A nanobody against a Micrarchaeota metal-chelating domain protein

Our target was a zinc- or iron-chelating domain protein from Candidatus Micrarchaeota, and the sequence we used may be just one domain of it.

Target: MGSCLQSGKCCTSFGVCVTPFDLLRISKAIGLKPEDIVQFIPEPPNRERTEPAVIVDTGKFLMVLKWKKELICMFYSGSGCNIYEDRPMLCRTYPFCLKNGKFSEMKSRVCPSSWIPEAMEKKQYLADLKQYEKEVMAYRLMVEKWNGKGGGSFIGFLKYSIKEAKKLSKLF

The binder began as this nanobody of 116 residues: EVQLVESGGGQVETGGSLRLSCQASGSNFEDLLLAWFRQRPGKEREFVATISPGGSYITYGSSVKGRFTISRDNAKSTVYLQMNSLKPEDTAVYYCYASYGITPSWGQGTQVTVSS

The two are predicted to dock like this:
Amino acid sequence: MGSCLQSGKCCTSFGVCVTPFDLLRISKAIGLKPEDIVQFIPEPPNRERTEPAVIVDTGKFLMVLKWKKELICMFYSGSGCNIYEDRPMLCRTYPFCLKNGKFSEMKSRVCPSSWIPEAMEKKQYLADLKQYEKEVMAYRLMVEKWNGKGGGSFIGFLKYSIKEAKKLSKLF
Amino acid sequence: EVQLVESGGGQVETGGSLRLSCQASGSNFEDLLLAWFRQRPGKEREFVATISPGGSYITYGSSVKGRFTISRDNAKSTVYLQMNSLKPEDTAVYYCYASYGITPSWGQGTQVTVSS
């Protein structure tokens, strides 16, 4: 048992999917605009992740954090995450998930060692997982509406989704 | 801003091979995410392959995995798509794609025709 070692493996192993709720929190915390911290990457055919793909320029794309180089998250310092307390919900909850409403682990994980949270941390992980579910569901509805209108540009989607997330954040 | 020019398309028999090239000009090539898409007759544009800026992480569409290989040569500012074991369903216009942050660039496309 233990806590996250900040190994950086998840920061350097895949694109970190985000929602506009994540972007609002990060922007508030560090003063960068959403357009300076995200990029869009082509959606692979296998859709085993929870965040939906966005239609832009007739293609499907994922909204993820920018890399500073070679799959390295822009916020990874080499020894840890520069925004650890304000991480996207994906990063706060990885490698854990909810299965049928119950705390579980993802089958494939890049963490260097097996660990489970202590009882106090587990309560925080459960709270974050519930919040993540809410935010992803809201994001799916935003993306469905956007895609249903035929999509648009990357900056158009970013502005639209941030505006919607601001409205919904007041209701959460 | 990045300009992309594809080459290497053409006609080939089933089971044959082609190598597509895409020459980039403009911004720092080594920072670009690069990809190939294709548009088959009567279909929407679909993902084929992508390669990370450093070349270490590569993903393929399920219909081409094992037959196509994406690569990049940063010194020549060029991305390649080696297409082996071609099938009639691979007939399409192939587009080079590059992005930097939220700024996309597309090539004009090159035709690949695979005869039975």

Residues are numbered sequentially along each chain, not by an antibody scheme. Every structure and binding effect described here was computed, and none was measured.

The site had three parts. The target's stretch from Val38 to Pro45, along with Phe61, met the nanobody's framework, CDR1 and CDR3. A loop bearing Trp67, Glu70 and Leu71 faced mainly CDR2, and the helical residues Phe154 and Ile155 lay against CDR3. A script chose changes to the binder and applied them to the current lead, initially the starting design.

Step 1. We began with proline 53 to serine in CDR2, together with tyrosine 97 to glycine in CDR3. The proline had rested on the target's Trp67, and the tyrosine on its Phe61. Our model suggested that the pair hindered recognition of the target. It could not place the variant reliably, so we had no new contacts to read. Both changes removed a ring from an aromatic partner, and either could have been responsible.

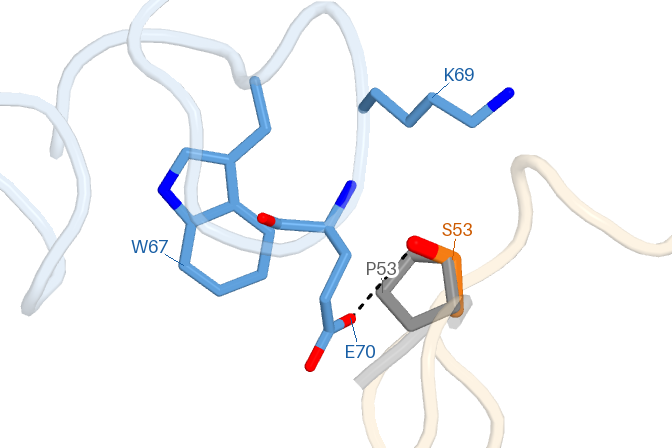
Proline 53 to serine near the target's Trp67, Lys69 and Glu70, with the old side chain gray, the new one orange and target residues blue. The close-ups each come from a single predicted structure, whose polar contacts are dashed; the text follows the consensus of the predictions, so the two can differ.

Step 2. Next came serine 52 to asparagine and threonine 59 to isoleucine, both in CDR2. The serine had hydrogen-bonded to the target's Glu70, while the threonine only grazed its Pro44. Predicted affinity was compromised, and no dependable pose emerged. The longer asparagine may have fitted poorly beside Glu70, but this step alone could not separate the two changes.

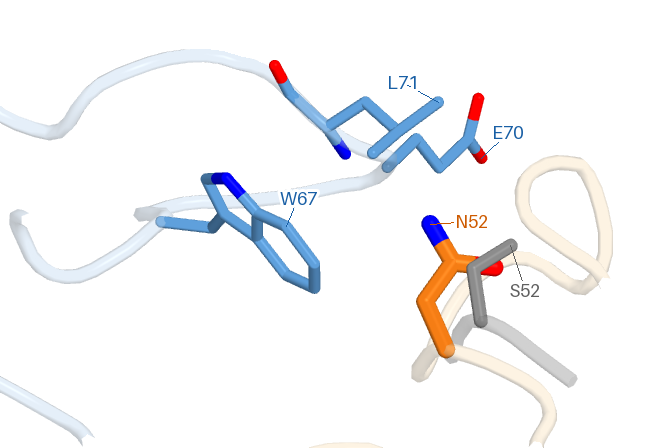
Serine 52 to asparagine, beside the target's Trp67, Glu70 and Leu71.

Step 3. We changed isoleucine 102 to valine in CDR3, where it had nestled among the target's Val38, Phe40, Phe154 and Ile155. The modelled association seemed to hold, and we kept the starting design. Valine no longer reached Phe154 but retained the other partners, while the binder's Tyr97 picked up Phe154 and its Thr50 met the target's Pro42. A slightly smaller branched side chain apparently served this nonpolar patch equally well.

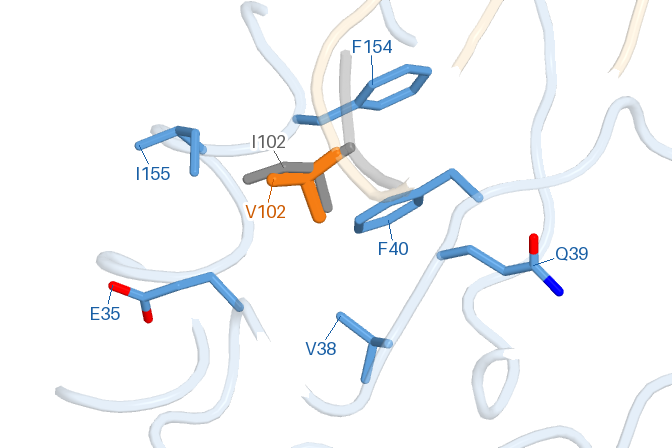
Isoleucine 102 to valine, among the target's Val38, Phe40, Phe154 and Ile155.

Step 4. We then took serine 52 to asparagine by itself, again replacing the hydroxyl that bonded to the target's Glu70. The predicted bond with the target was weaker than in the current lead, and the variant's position was uncertain. So asparagine was enough to do harm without the change at 59. An amide can donate hydrogen bonds too, which suggested a problem of size or geometry.

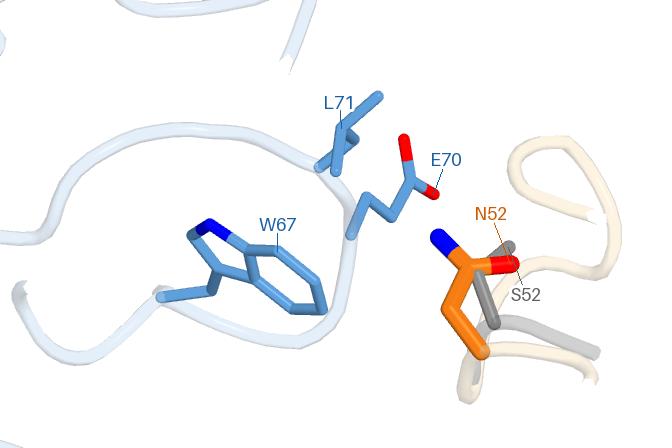
Serine 52 to asparagine alone, with the target's Trp67, Glu70 and Leu71.

Step 5. Here we combined glycine 54 to serine with tyrosine 97 to aspartate. The glycine's backbone had hydrogen-bonded to the target's Glu70, and the tyrosine had leaned on Phe61. Our model suggested that these changes impaired recognition, and it gave no trustworthy arrangement for the complex. A carboxylate against a phenyl ring was a plausible cause, although the serine's share remained unknown.

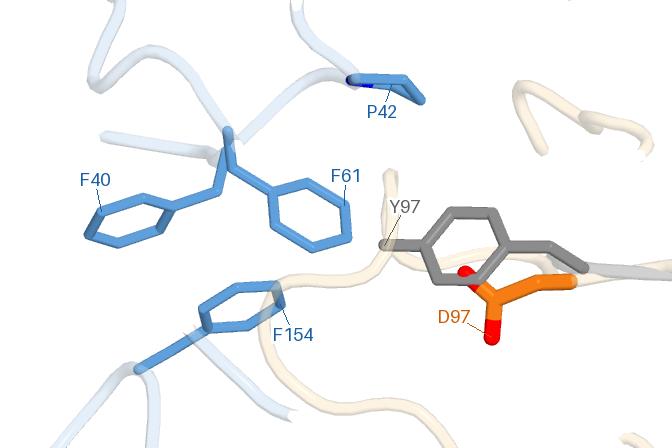
Tyrosine 97 to aspartate, laid onto the earlier design's pose near the target's Phe40, Pro42, Phe61 and Phe154.

Step 6. We changed isoleucine 102 to phenylalanine, at the spot bordered by the target's Val38, Phe40, Phe154 and Ile155. Computed affinity fell, and the binder could not be positioned with confidence. Since valine had been tolerated, the likely reading was that this patch accepted compact aliphatic groups but had little room for a rigid ring.

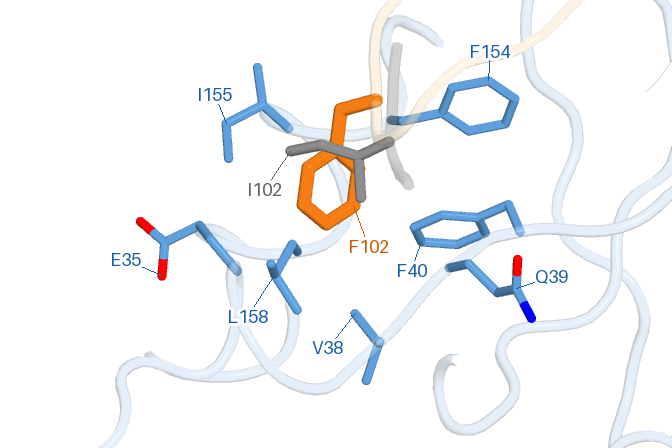
Isoleucine 102 to phenylalanine, among the target's Val38, Phe40, Phe154 and Ile155.

Step 7. We paired serine 52 to glycine with glycine 54 to leucine. Both original residues had hydrogen-bonded to the target's Glu70, the glycine through its backbone. The modelled association seemed to improve, and this variant became the current lead. Gly52 made only slight contact with Glu70, but Leu54 kept the backbone bond and lay against Lys69 and Glu70. Nearby, the binder's Pro53 traded Trp67 for Glu70, its Tyr57 gained both, and its Ser56 stopped packing against Glu70. Leucine may have covered the nonpolar stems of the charged target residues while glycine let the loop settle, though neither could be credited alone.

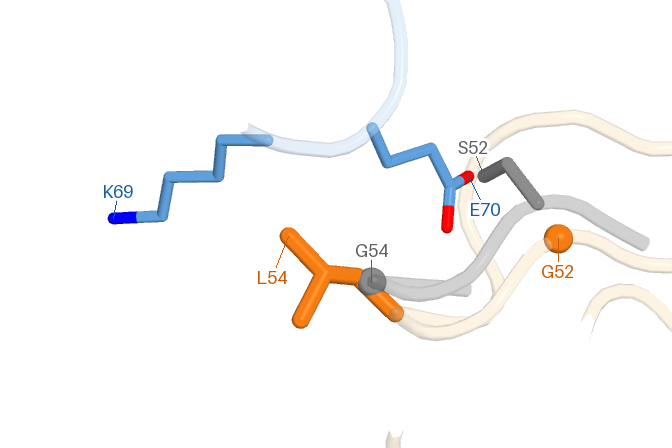
Glycine 54 to leucine and serine 52 to glycine, beside the target's Lys69 and Glu70.

Step 8. In CDR3 we changed proline 104 to tyrosine, replacing a residue that had touched the target's Phe154. The bond with the target was predicted to be far stronger than in the current lead, so we carried the tyrosine forward. It kept Phe154 and also reached Val56 and Ser153. In the binder's framework, Arg45 gained a backbone hydrogen bond to the target's Thr58 and Trp106 met Phe61, while in CDR3 Ile102 let go of Val38. The larger ring probably filled space that proline had left empty and helped seat the neighboring framework.

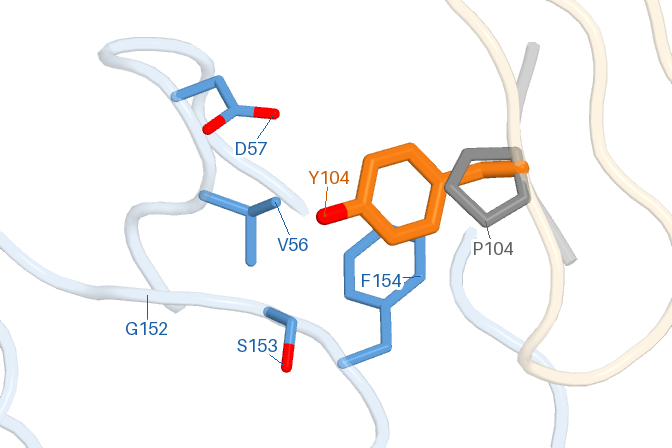
Proline 104 to tyrosine, near the target's Val56, Asp57, Ser153 and Phe154.

Step 9. We changed glycine 52 to glutamate, where the glycine had just brushed the target's Glu70. Our model suggested that this greatly hindered recognition, leaving no credible pose. Repulsion between the two glutamates was a likely cause. Neutral asparagine had also done harm here, so crowding may have contributed.

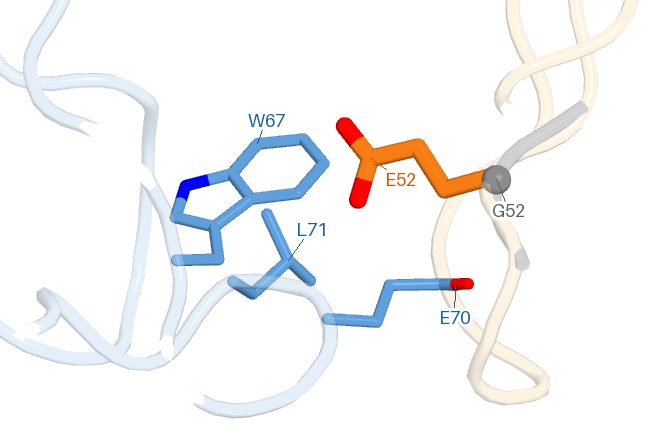
Glycine 52 to glutamate, laid onto the earlier design's pose beside the target's Trp67, Glu70 and Leu71.

Step 10. Further along CDR2 we changed serine 56 to aspartate. The serine had hydrogen-bonded to the target's Glu70 through both backbone and side chain. Predicted affinity was severely compromised. Asp56 touched Leu71 instead, the binder's Leu54 and Gly55 lost their backbone bonds to Glu70, and Pro53 lost contact with it. New packing elsewhere, on the target's Trp67, Pro44 and Pro45, did not compensate. The added negative charge probably pushed the loop away from the carboxylate it had cradled.

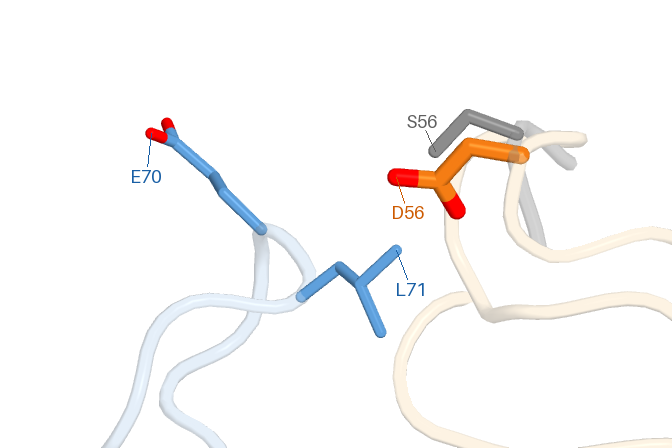
Serine 56 to aspartate, beside the target's Glu70 and Leu71.

Step 11. We tried isoleucine 102 to valine on the current lead, where the isoleucine now lay against the target's Glu35, Phe40 and Ile155. The computed association again seemed to hold, and the isoleucine stayed. Valine kept the same partners, suggesting that the extra carbon contributed little.

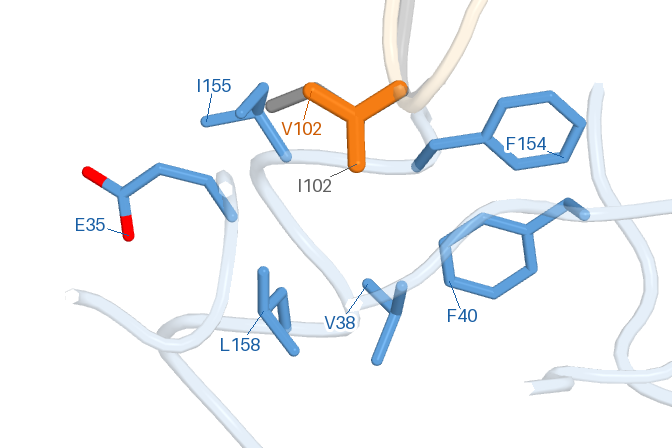
Isoleucine 102 to valine, near the target's Glu35, Phe40 and Ile155.

Step 12. We changed serine 56 to tryptophan, replacing the side chain that hydrogen-bonded to the target's Glu70. The predicted bond with the target was stronger than in the current lead, and we adopted the change. Trp56 kept the backbone bond to Glu70 and spread over Lys69 and Glu70, although the binder's Leu33 lost Ile41 and its Tyr104 lost Ser153. Unlike aspartate, the indole offered a broad, uncharged surface, which apparently outweighed the loss of the hydroxyl.

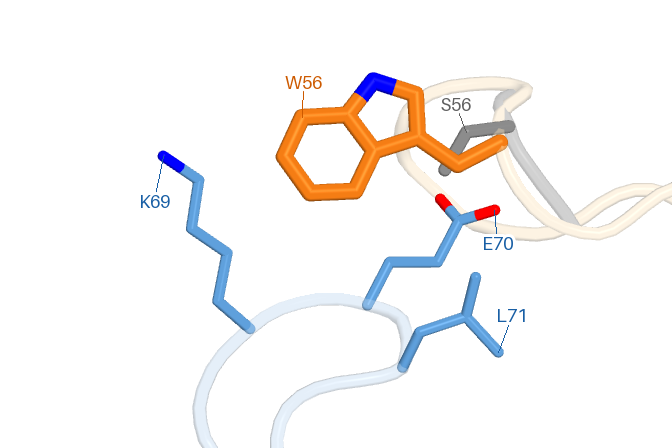
Serine 56 to tryptophan, with the target's Lys69, Glu70 and Leu71.

Step 13. We changed tyrosine 97 to phenylalanine, removing the hydroxyl from the ring that rested on the target's Phe61. Our model suggested that recognition was essentially unaffected, so the tyrosine remained. Phe97 kept Phe61 and added Phe154, and the binder's Tyr104 regained Ser153. The ring seemed to matter more than its hydroxyl.

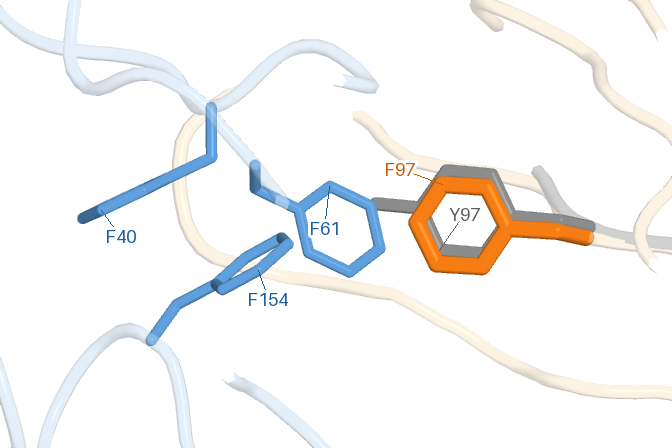
Tyrosine 97 to phenylalanine, among the target's Phe40, Phe61 and Phe154.

Step 14. We changed tyrosine 97 to arginine, again at the contact with the target's Phe61. Computed affinity dropped sharply, and the complex had no reliable geometry. Arginine can stack on aromatic rings, but burying its charge among these nonpolar residues was probably costly. That fitted the tolerance for phenylalanine and the setbacks with glycine and aspartate, although those two had come with other changes.

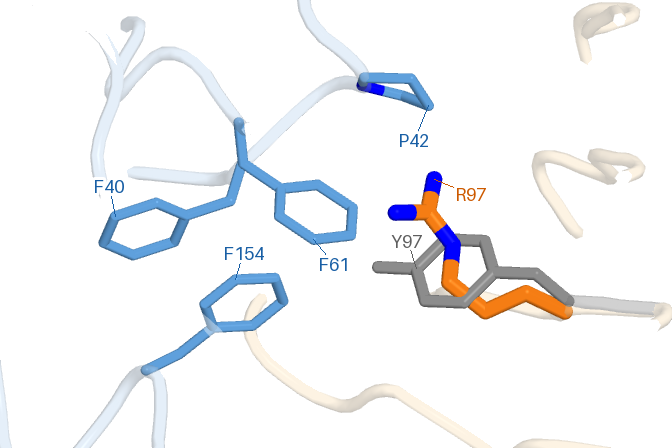
Tyrosine 97 to arginine, laid onto the earlier design's pose near the target's Phe40, Pro42, Phe61 and Phe154.

Step 15. In CDR1 we changed glutamate 30 to aspartate, at a position with no consistent target contact. The modelled association seemed to hold, and we kept the glutamate. Aspartate made no lasting contact either, as one might expect of a conservative change outside the interface.

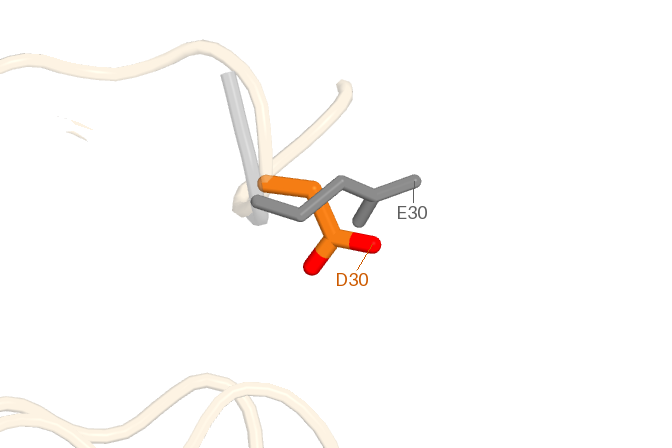
Glutamate 30 to aspartate, with no target residue close enough to be drawn.

The best design overall came from step 12. It carried serine 52 to glycine, glycine 54 to leucine, serine 56 to tryptophan and proline 104 to tyrosine. It was predicted to bind far better than the start, with a confidently modelled interface.

Final design: EVQLVESGGGQVETGGSLRLSCQASGSNFEDLLLAWFRQRPGKEREFVATIGPLGWYITYGSSVKGRFTISRDNAKSTVYLQMNSLKPEDTAVYYCYASYGITYSWGQGTQVTVSS

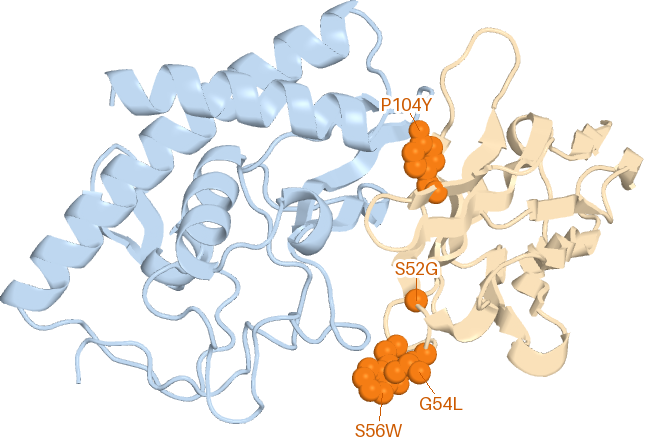
The whole final complex, with the target pale blue, the binder pale orange and the side chains that differ from the start as orange spheres.

So what did this target want? Around its Glu70, the predictions favored a CDR2 loop that offered backbone hydrogen bonds from positions 54 to 57, with large uncharged side chains covering the target's Lys69 and Glu70. That meant tryptophan at 56, and leucine at 54 paired with glycine at 52. They argued against asparagine at 52, and strongly against acidic residues at 52 or 56.

In CDR3, the predictions favored an aromatic ring at 97 against the target's Phe61, isoleucine or valine at 102 against Phe40 and Ile155, and tyrosine at 104. In the final model that tyrosine packed against the target's Val56 and Phe154 and, like the binder's Trp106, hydrogen-bonded to Asp57. The binder's Leu33, Phe37 and Phe47 covered the target's Pro42, though they were never varied. The changes to avoid in CDR3, by these predictions, were a bulky ring at 102 and a charged side chain at 97.